# Reading a nanobody's interface with an Ada metal-binding domain

The surface this nanobody covers is one face of a helix, the loops beside it and a strand near the target's N-terminus. The target is a bacterial Ada DNA repair metal-binding domain-containing protein.

Target sequence: MSKAWRLVGADGNSYDSDRPGALGGHRRSRIYGRLDCRAALQAIARGGYVKNRVFFLNQTDARAAGYRPCAVCLPQDYARWKMQQDQAAASR

Starting nanobody: QLQLVESGGGLVQAGGSMRLSCAASGSIDINNIGWHRQAPGKQRELVAAIISGSTFYDDSVKGRFTISRDNTKNTVYLQMNSLKVEDTAVYYCARFVLHRGEFDYWGQGTQVTVSS

This is the structural model for those sequences.
Amino acid sequence: MSKAWRLVGADGNSYDSDRPGALGGHRRSRIYGRLDCRAALQAIARGGYVKNRVFFLNQTDARAAGYRPCAVCLPQDYARWKMQQDQAAASR
Amino acid sequence: QLQLVESGGGLVQAGGSMRLSCAASGSIDINNIGWHRQAPGKQRELVAAIISGSTFYDDSVKGRFTISRDNTKNTVYLQMNSLKVEDTAVYYCARFVLHRGEFDYWGQGTQVTVSS
């Protein structure tokens, strides 16, 4: 039996999902990354990060919700995101 | 059936050492196990954890405690050195659920008492 998992959708709103999130995020910094990112887990272990911890089904939802990939644990995704940001700025 | 069973606790003098064991049943992934402790009148606190194979320690135990695992016995250990009276507590192991960021299955606990 699957359990409901609270995720954040593309519109930035929370919803209950029948699948767990594949990515974790930080509500204040607007950065998303791997569930097992060492810095995030260390903050969770110390108990201060959990209030701002959110989960996303996939990168598409995280990006649409205004989060960017972590440069440390998702370096290739960050590089692609940064290139897209630079291209958008140049077209303005 | 999911079970975590702690053992190895007891009485030890300050400055001494003790090794706790957390035997995990069947399907419990010992790459996601934390040791917690609860002293009388205090909240349960995380002491050390293996999460996704990486180790984490509370600052109060860094350099004194070491968490490790033995995959052949499906067991997680907590080696406690240079024990202090303030380390006196019931020690619990628990499974960490990466996708929820929380611990969900708890052992019954093992008492550690450090005498001066």

In the starting model, the binder's CDR2 loop and nearby framework lie along the target helix, from Arg38 to Arg46. Its CDR3 loop reaches from that helix across target Leu35 and Pro20 to Trp5. Numbering is sequential along each chain and follows no antibody scheme.

All structures here are computer models, and all binding effects are predicted from them rather than measured. Each mutant is built on, and compared with, the best design so far, called the reference. Every change is in the binder.

## Mutant 1

Is p.His99Ser with p.Arg100Tyr an upgrade over the reference?

No, it is predicted to be a large downgrade. In CDR3, His99 rests against target Pro20 and Leu35, while Arg100 lies against target Trp5 and hydrogen-bonds to the Ala4 backbone. The mutant has no reliable modelled pose, and neither change can be blamed alone.

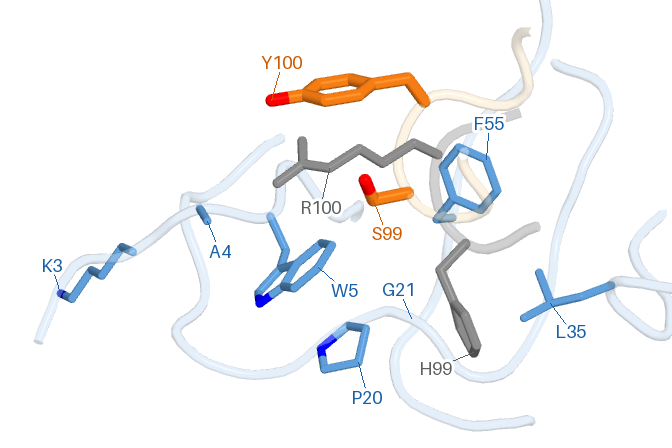
The changes p.His99Ser and p.Arg100Tyr, with old side chains gray, new ones orange and target residues, including Trp5, Pro20 and Leu35, blue. Each close-up shows one of several predicted models, with close polar atoms joined by dashes; a bond that most other predictions lack is treated as absent in the text.

## Mutant 2

Should we worry that p.His99Phe might wreck binding?

Yes, binding is predicted to worsen sharply. Phenylalanine still offers a ring to target Pro20 and Leu35, yet no convincing complex emerges. Histidine's compact shape or polar nitrogens may matter here.

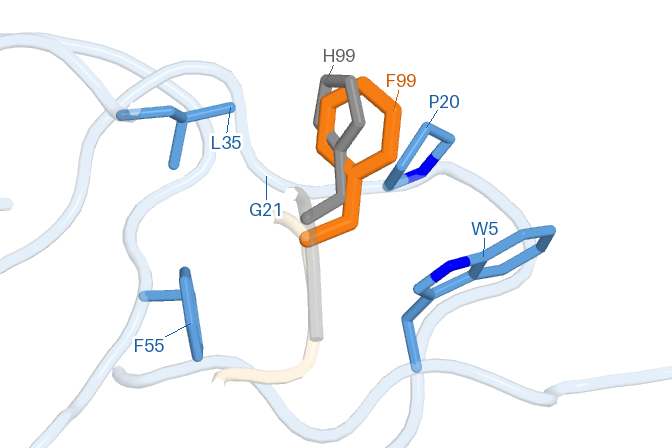
The change p.His99Phe near target Trp5, Pro20 and Leu35.

## Mutant 3

What is the expected effect on affinity of p.Ile51Glu with p.Phe56Ile?

A large decrease. Both original CDR2 residues touch target Leu41, and Phe56 also meets Arg38 and Gln42 on that helix. The mutant's placement is uncertain, but a charge beside leucine or the loss of a broad ring could each be costly.

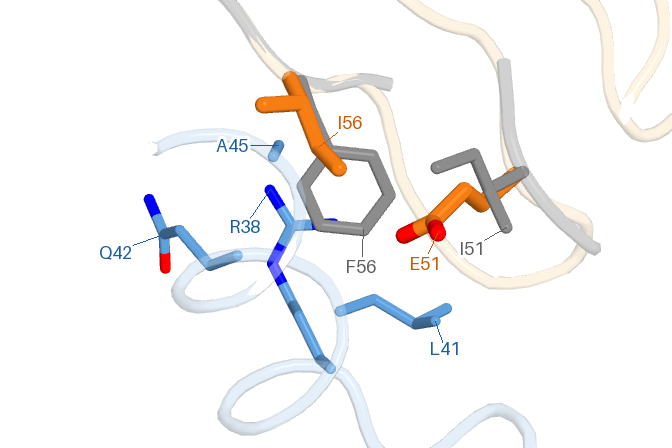
The changes p.Ile51Glu and p.Phe56Ile, laid onto the reference pose near target Arg38, Leu41 and Gln42.

## Mutant 4

Does p.Phe96Trp with p.His99Trp improve on the reference?

No, predicted binding is far worse. In CDR3, Phe96 covers target Leu41 and Ile44, and His99 meets the target's loops. Two bulky indoles may overcrowd these sites, though there is no dependable pose to confirm it.

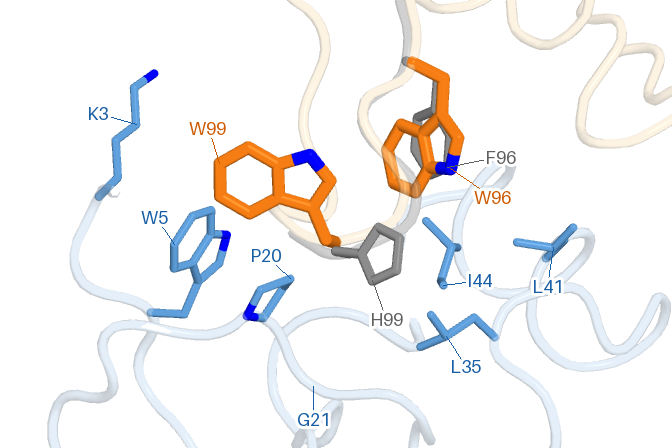
The changes p.Phe96Trp and p.His99Trp, laid onto the reference pose near target Pro20, Leu35, Leu41 and Ile44.

## Mutant 5

Is there reason to fear for binding with p.Ser52Gly and p.Arg100Ser?

Yes, a steep loss is predicted. Ser52 in CDR2 touches target Asp36, and glycine removes its side chain. Serine at position 100 is probably too short to cover target Trp5 as arginine does. With the complex unresolved, either change could be responsible.

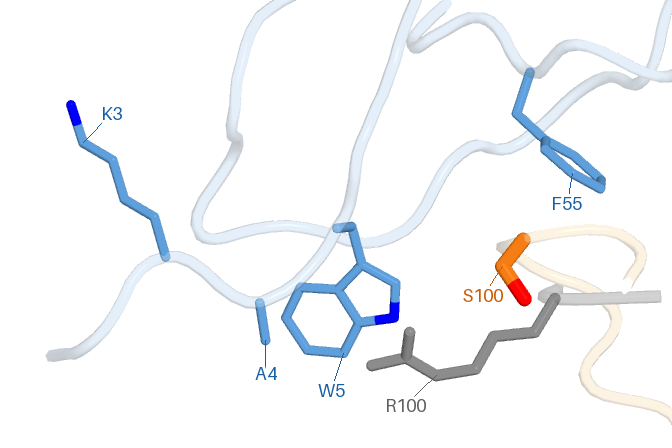
The change p.Arg100Ser near target Lys3, Ala4 and Trp5.

## Mutant 6

How is affinity expected to respond to p.Leu98Pro?

With a large drop. Leu98 in CDR3 sits against target Leu35 and Asp36. Proline has less reach and constrains the backbone, so it may distort the loop, which would fit the lack of a credible pose.

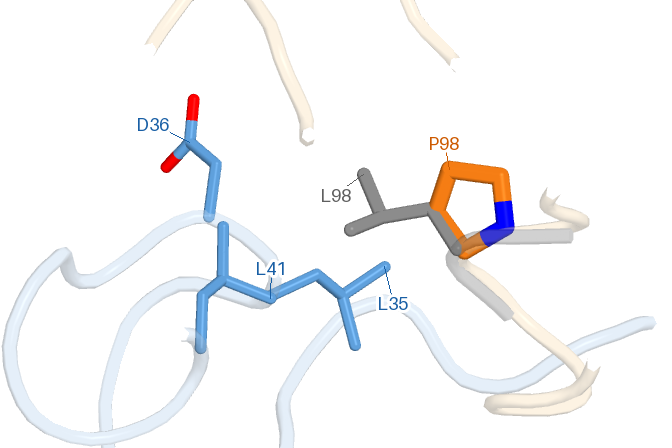
The change p.Leu98Pro, laid onto the reference pose near target Leu35, Asp36 and Leu41.

## Mutant 7

Is p.His99Trp alone a step up?

No, it is a long step down in predicted binding. Even with binder Phe96 intact, the nanobody cannot be placed reliably. The space by target Pro20 and Leu35 seems poorly suited to a larger ring.

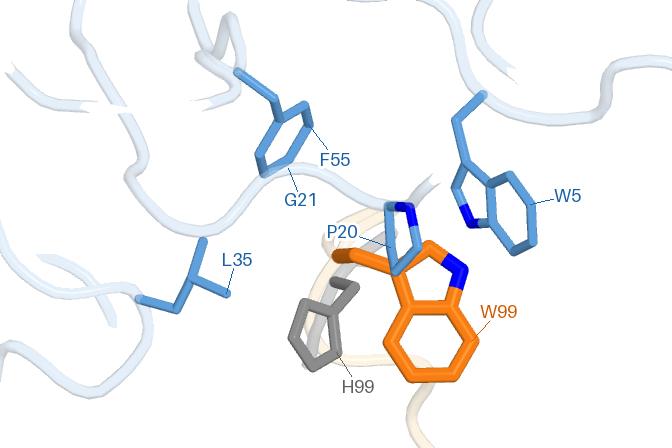
The change p.His99Trp near target Trp5, Pro20 and Leu35.

## Mutant 8

Should p.Ser52Gly with p.Leu98Gly worry us?

Yes, binding is predicted to be much weaker. Both original side chains touch target Asp36, and Leu98 also covers target Leu35. Glycines remove that surface and may loosen both binder loops, although no trustworthy model shows how.

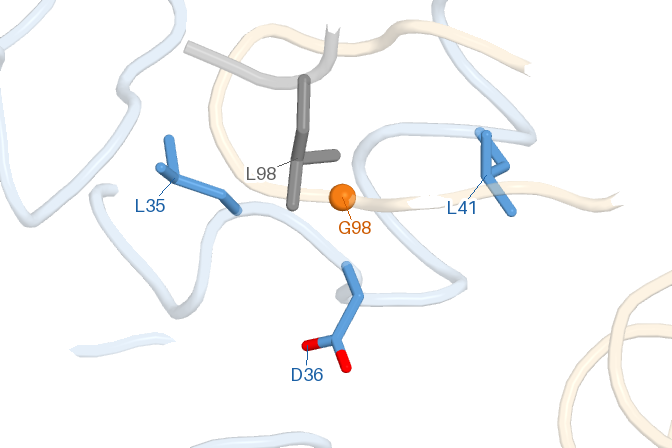
The change p.Leu98Gly near target Leu35, Asp36 and Leu41.

## Mutant 9

What affinity shift is expected from p.Phe56Met with p.Arg100Thr?

A large decrease. Methionine lacks the flat ring that lies on the target helix, and threonine lacks arginine's reach along target Trp5. The binding arrangement becomes uncertain, and the two effects cannot be separated.

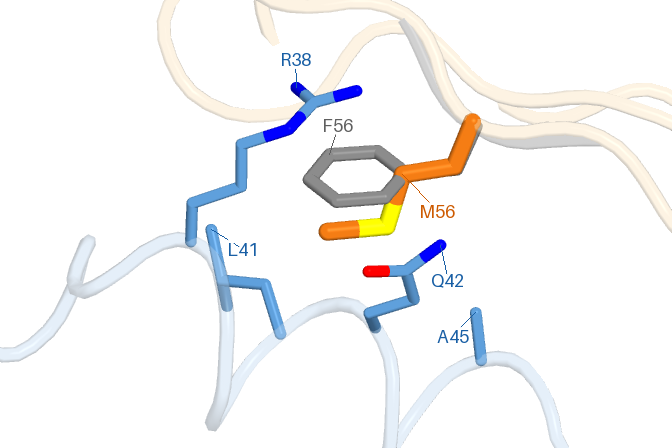
The change p.Phe56Met, laid onto the reference pose near target Arg38, Leu41 and Gln42.

## Mutant 10

Is p.Ile51Trp an upgrade over the reference?

Yes, it is a predicted upgrade and becomes the new reference. Like isoleucine, tryptophan at this CDR2 position contacts target Leu41, perhaps covering more of its hydrophobic surface.

There are losses nearby. Binder Thr55 gives up its backbone hydrogen bond to target Arg38, and binder Phe56 no longer rests on target Arg38 or Leu41. The contacts alone therefore do not explain the gain.

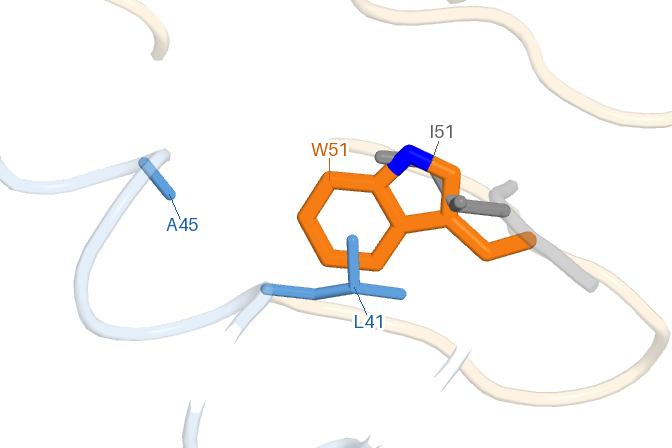
The change p.Ile51Trp near target Leu41 and Ala45.

## Mutant 11

Is p.His99Leu a threat to binding?

Yes, predicted binding falls severely. Leucine might seem a natural partner for target Pro20 and Leu35, but it yields no well-defined complex. Together with the phenylalanine and tryptophan results, this suggests that hydrophobicity cannot replace histidine's small polar ring.

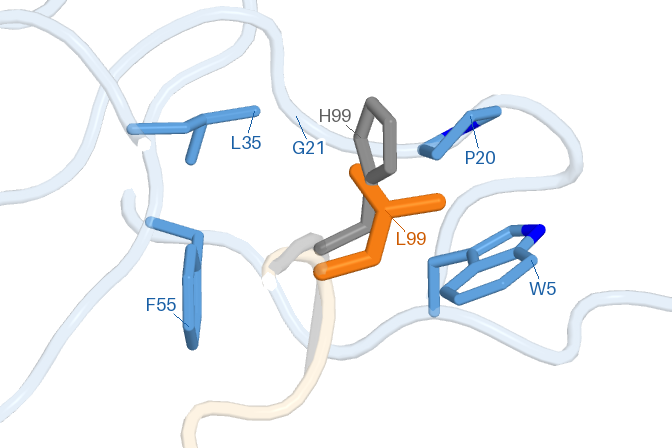
The change p.His99Leu near target Trp5, Pro20 and Leu35.

## Mutant 12

What is expected of affinity with p.Trp51Ser and p.Leu98Pro?

A large decrease. Serine offers target Leu41 little hydrophobic surface, and the mutant's pose is unreliable. Proline at position 98 is already very damaging alone, however, so this says little about serine.

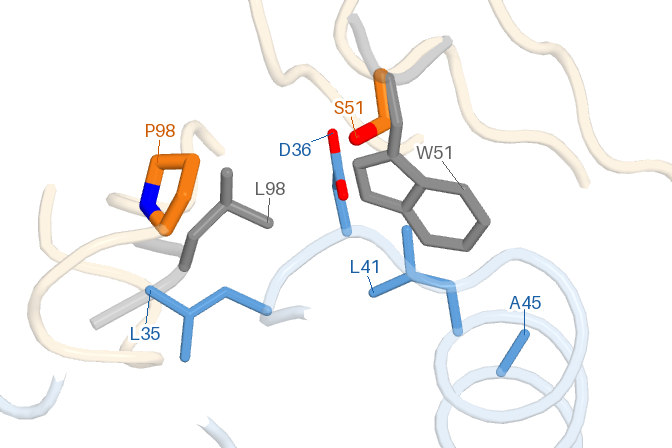
The changes p.Trp51Ser and p.Leu98Pro, laid onto the reference pose near target Leu35, Asp36 and Leu41.

## Mutant 13

Does p.Ser54Arg with p.His99Tyr beat the reference?

No, it is a major predicted downgrade. Ser54 in CDR2 touches target Arg38, so an arginine there could be repelled. Tyrosine meanwhile puts another larger ring at position 99. Without a settled pose, both explanations remain tentative.

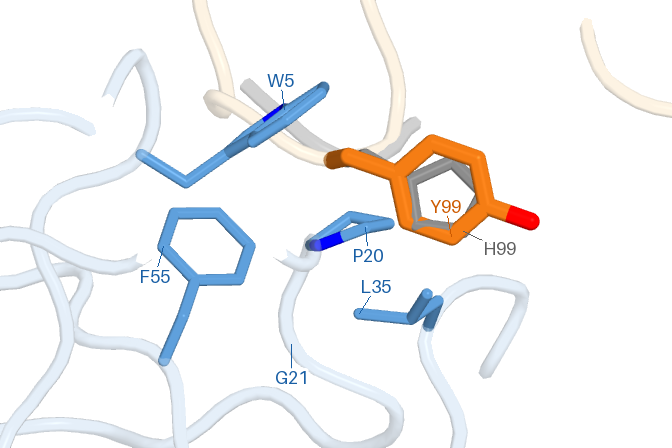
The change p.His99Tyr near target Trp5, Pro20 and Leu35.

## Mutant 14

Should we be concerned about p.Phe96Tyr?

Yes, binding is predicted to worsen, though less drastically than in the previous mutant. Tyrosine keeps phenylalanine's contacts with target Leu41 and Ile44, so no lost partner explains the result. Its added hydroxyl may be costly to bury against side chains that cannot hydrogen-bond to it.

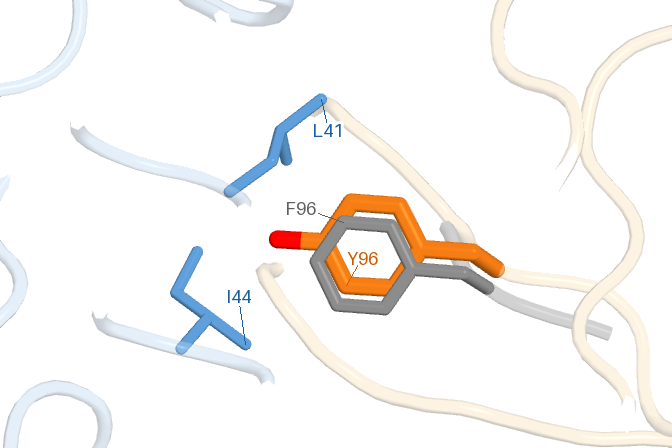
The change p.Phe96Tyr near target Leu41 and Ile44.

## Mutant 15

What is the expected effect on affinity of p.Trp51Leu with p.Ser54Trp?

An increase, and both changes enter the reference. Leucine keeps position 51 in contact with target Leu41, while Trp54 takes over from serine against target Arg38. An indole can lie favorably along arginine's positively charged group, and leucine suits a hydrophobic partner. Either could help, since neither is tested alone.

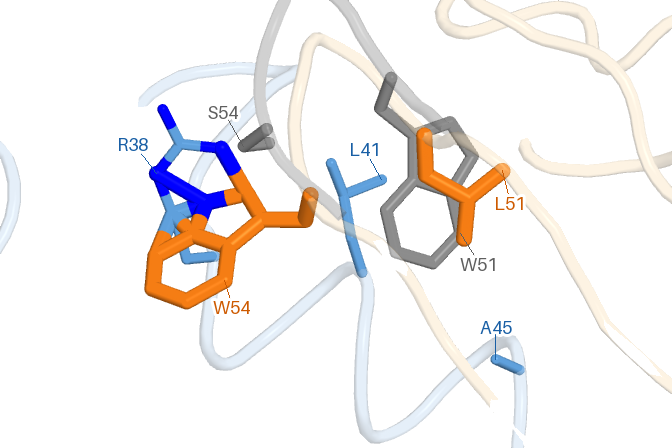
The changes p.Trp51Leu and p.Ser54Trp near target Arg38, Leu41 and Ala45.

## Mutant 16

Is p.Arg100Tyr alone an improvement?

No, predicted binding is far poorer. Arg100 hydrogen-bonds to the backbone of target Ala4 and lies along Trp5, whereas tyrosine gives no convincing pose. The target strand appears to favor arginine's combination of length, positive charge and hydrogen-bond donors.

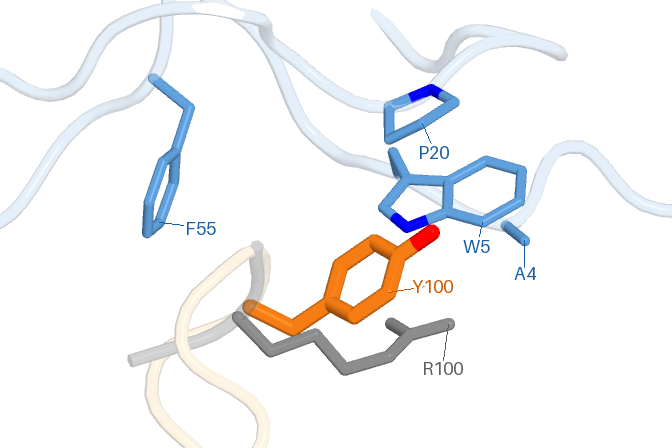
The change p.Arg100Tyr, laid onto the reference pose near target Ala4 and Trp5.

## Mutant 17

Might p.Ser52Arg with p.Arg100Glu wreck binding?

Yes, a heavy loss is predicted. Ser52 only grazes target Asp36 and Leu41, and arginine may not fit there. Glutamate reverses the charge beside target Trp5 and cannot donate arginine's hydrogen bond to the Ala4 backbone. The pose is uncertain, and either change could contribute.

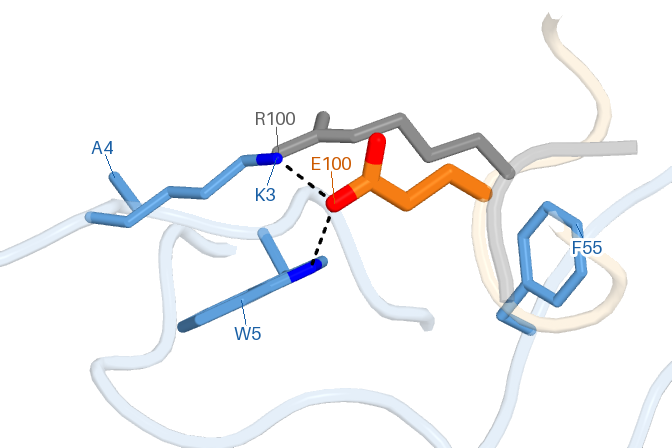
The change p.Arg100Glu near target Lys3, Ala4 and Trp5.

## Mutant 18

How is affinity expected to respond to p.Leu98Arg with p.His99Val?

With a large decrease. Leu98 now contacts target Leu35, Asp36 and Leu41. Arginine might pair with the aspartate, but it would also bring charge to two leucines, while valine removes the histidine ring. No reliable structure separates these effects.

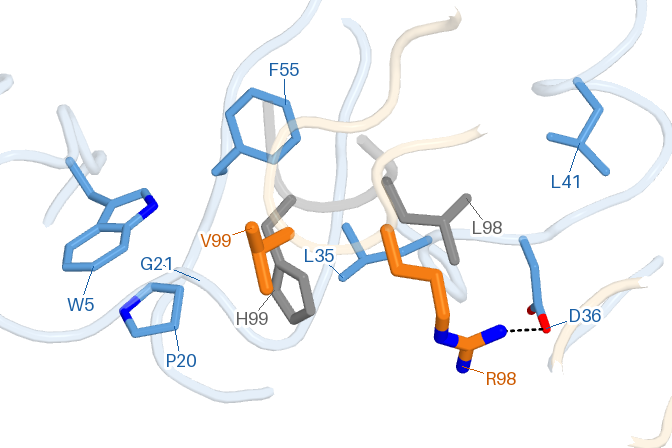
The changes p.Leu98Arg and p.His99Val near target Pro20, Leu35, Asp36 and Leu41.

## Mutant 19

Is p.Ser52Gly with p.Leu98Ile an upgrade over the reference?

Yes, it is a predicted upgrade, and both changes are kept. Ile98 retains the contacts with target Leu35, Asp36 and Leu41, and Gly52, like serine, only brushes the latter two.

The new contacts appear elsewhere: binder Leu51 reaches target Ala45, and binder Trp54 hydrogen-bonds to the backbone of target Asp36. CDR2 may be settling more closely, but neither change can take sole credit.

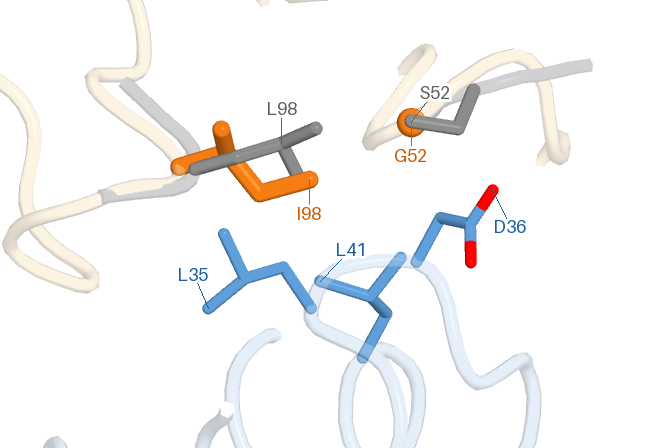
The changes p.Ser52Gly and p.Leu98Ile near target Leu35, Asp36 and Leu41.

## What this target wants from a binder

Mutant 19 is the best of the series, with predicted binding far better than the starting nanobody's. It differs from the start by p.Ile51Leu, p.Ser52Gly, p.Ser54Trp and p.Leu98Ile.

Its sequence: QLQLVESGGGLVQAGGSMRLSCAASGSIDINNIGWHRQAPGKQRELVAAILGGWTFYDDSVKGRFTISRDNTKNTVYLQMNSLKVEDTAVYYCARFVIHRGEFDYWGQGTQVTVSS

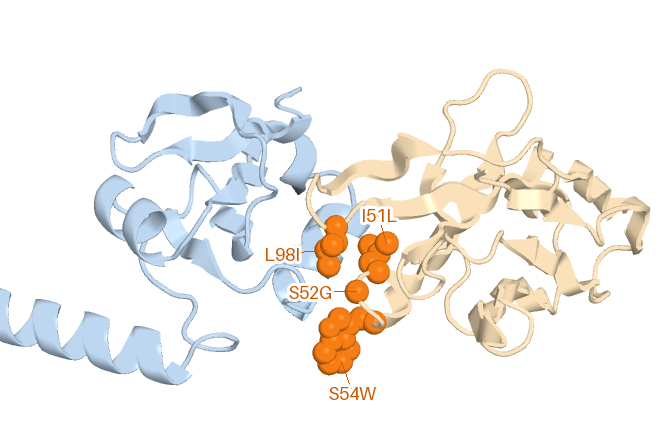
The whole final complex, with the target pale blue, the binder pale orange and side chains that differ from the start as orange spheres.

In CDR3, the predictions favor keeping His99 against target Trp5, Pro20 and Leu35, and Arg100 against target Ala4 and Trp5. Every mutant that replaces either fares far worse. They also favor nonpolar side chains nearby: Phe96 over target Leu41 and Ile44, and isoleucine or leucine at position 98 beside target Leu35.

In CDR2, the predictions allow more variety. They favor a hydrophobic residue at position 51 against target Leu41, and the best design combines Leu51 with a tiny Gly52 and an aromatic Trp54 on target Arg38. Binder Phe56 spans the target helix, although its contribution is never tested alone.

The clearest changes to avoid, each predicted to harm binding by itself, are tyrosine at binder position 96 or 100, proline at 98, and phenylalanine, tryptophan or leucine at 99. Charged residues facing the target's Leu35 and Leu41 also look unfavorable, though that evidence comes only from paired changes.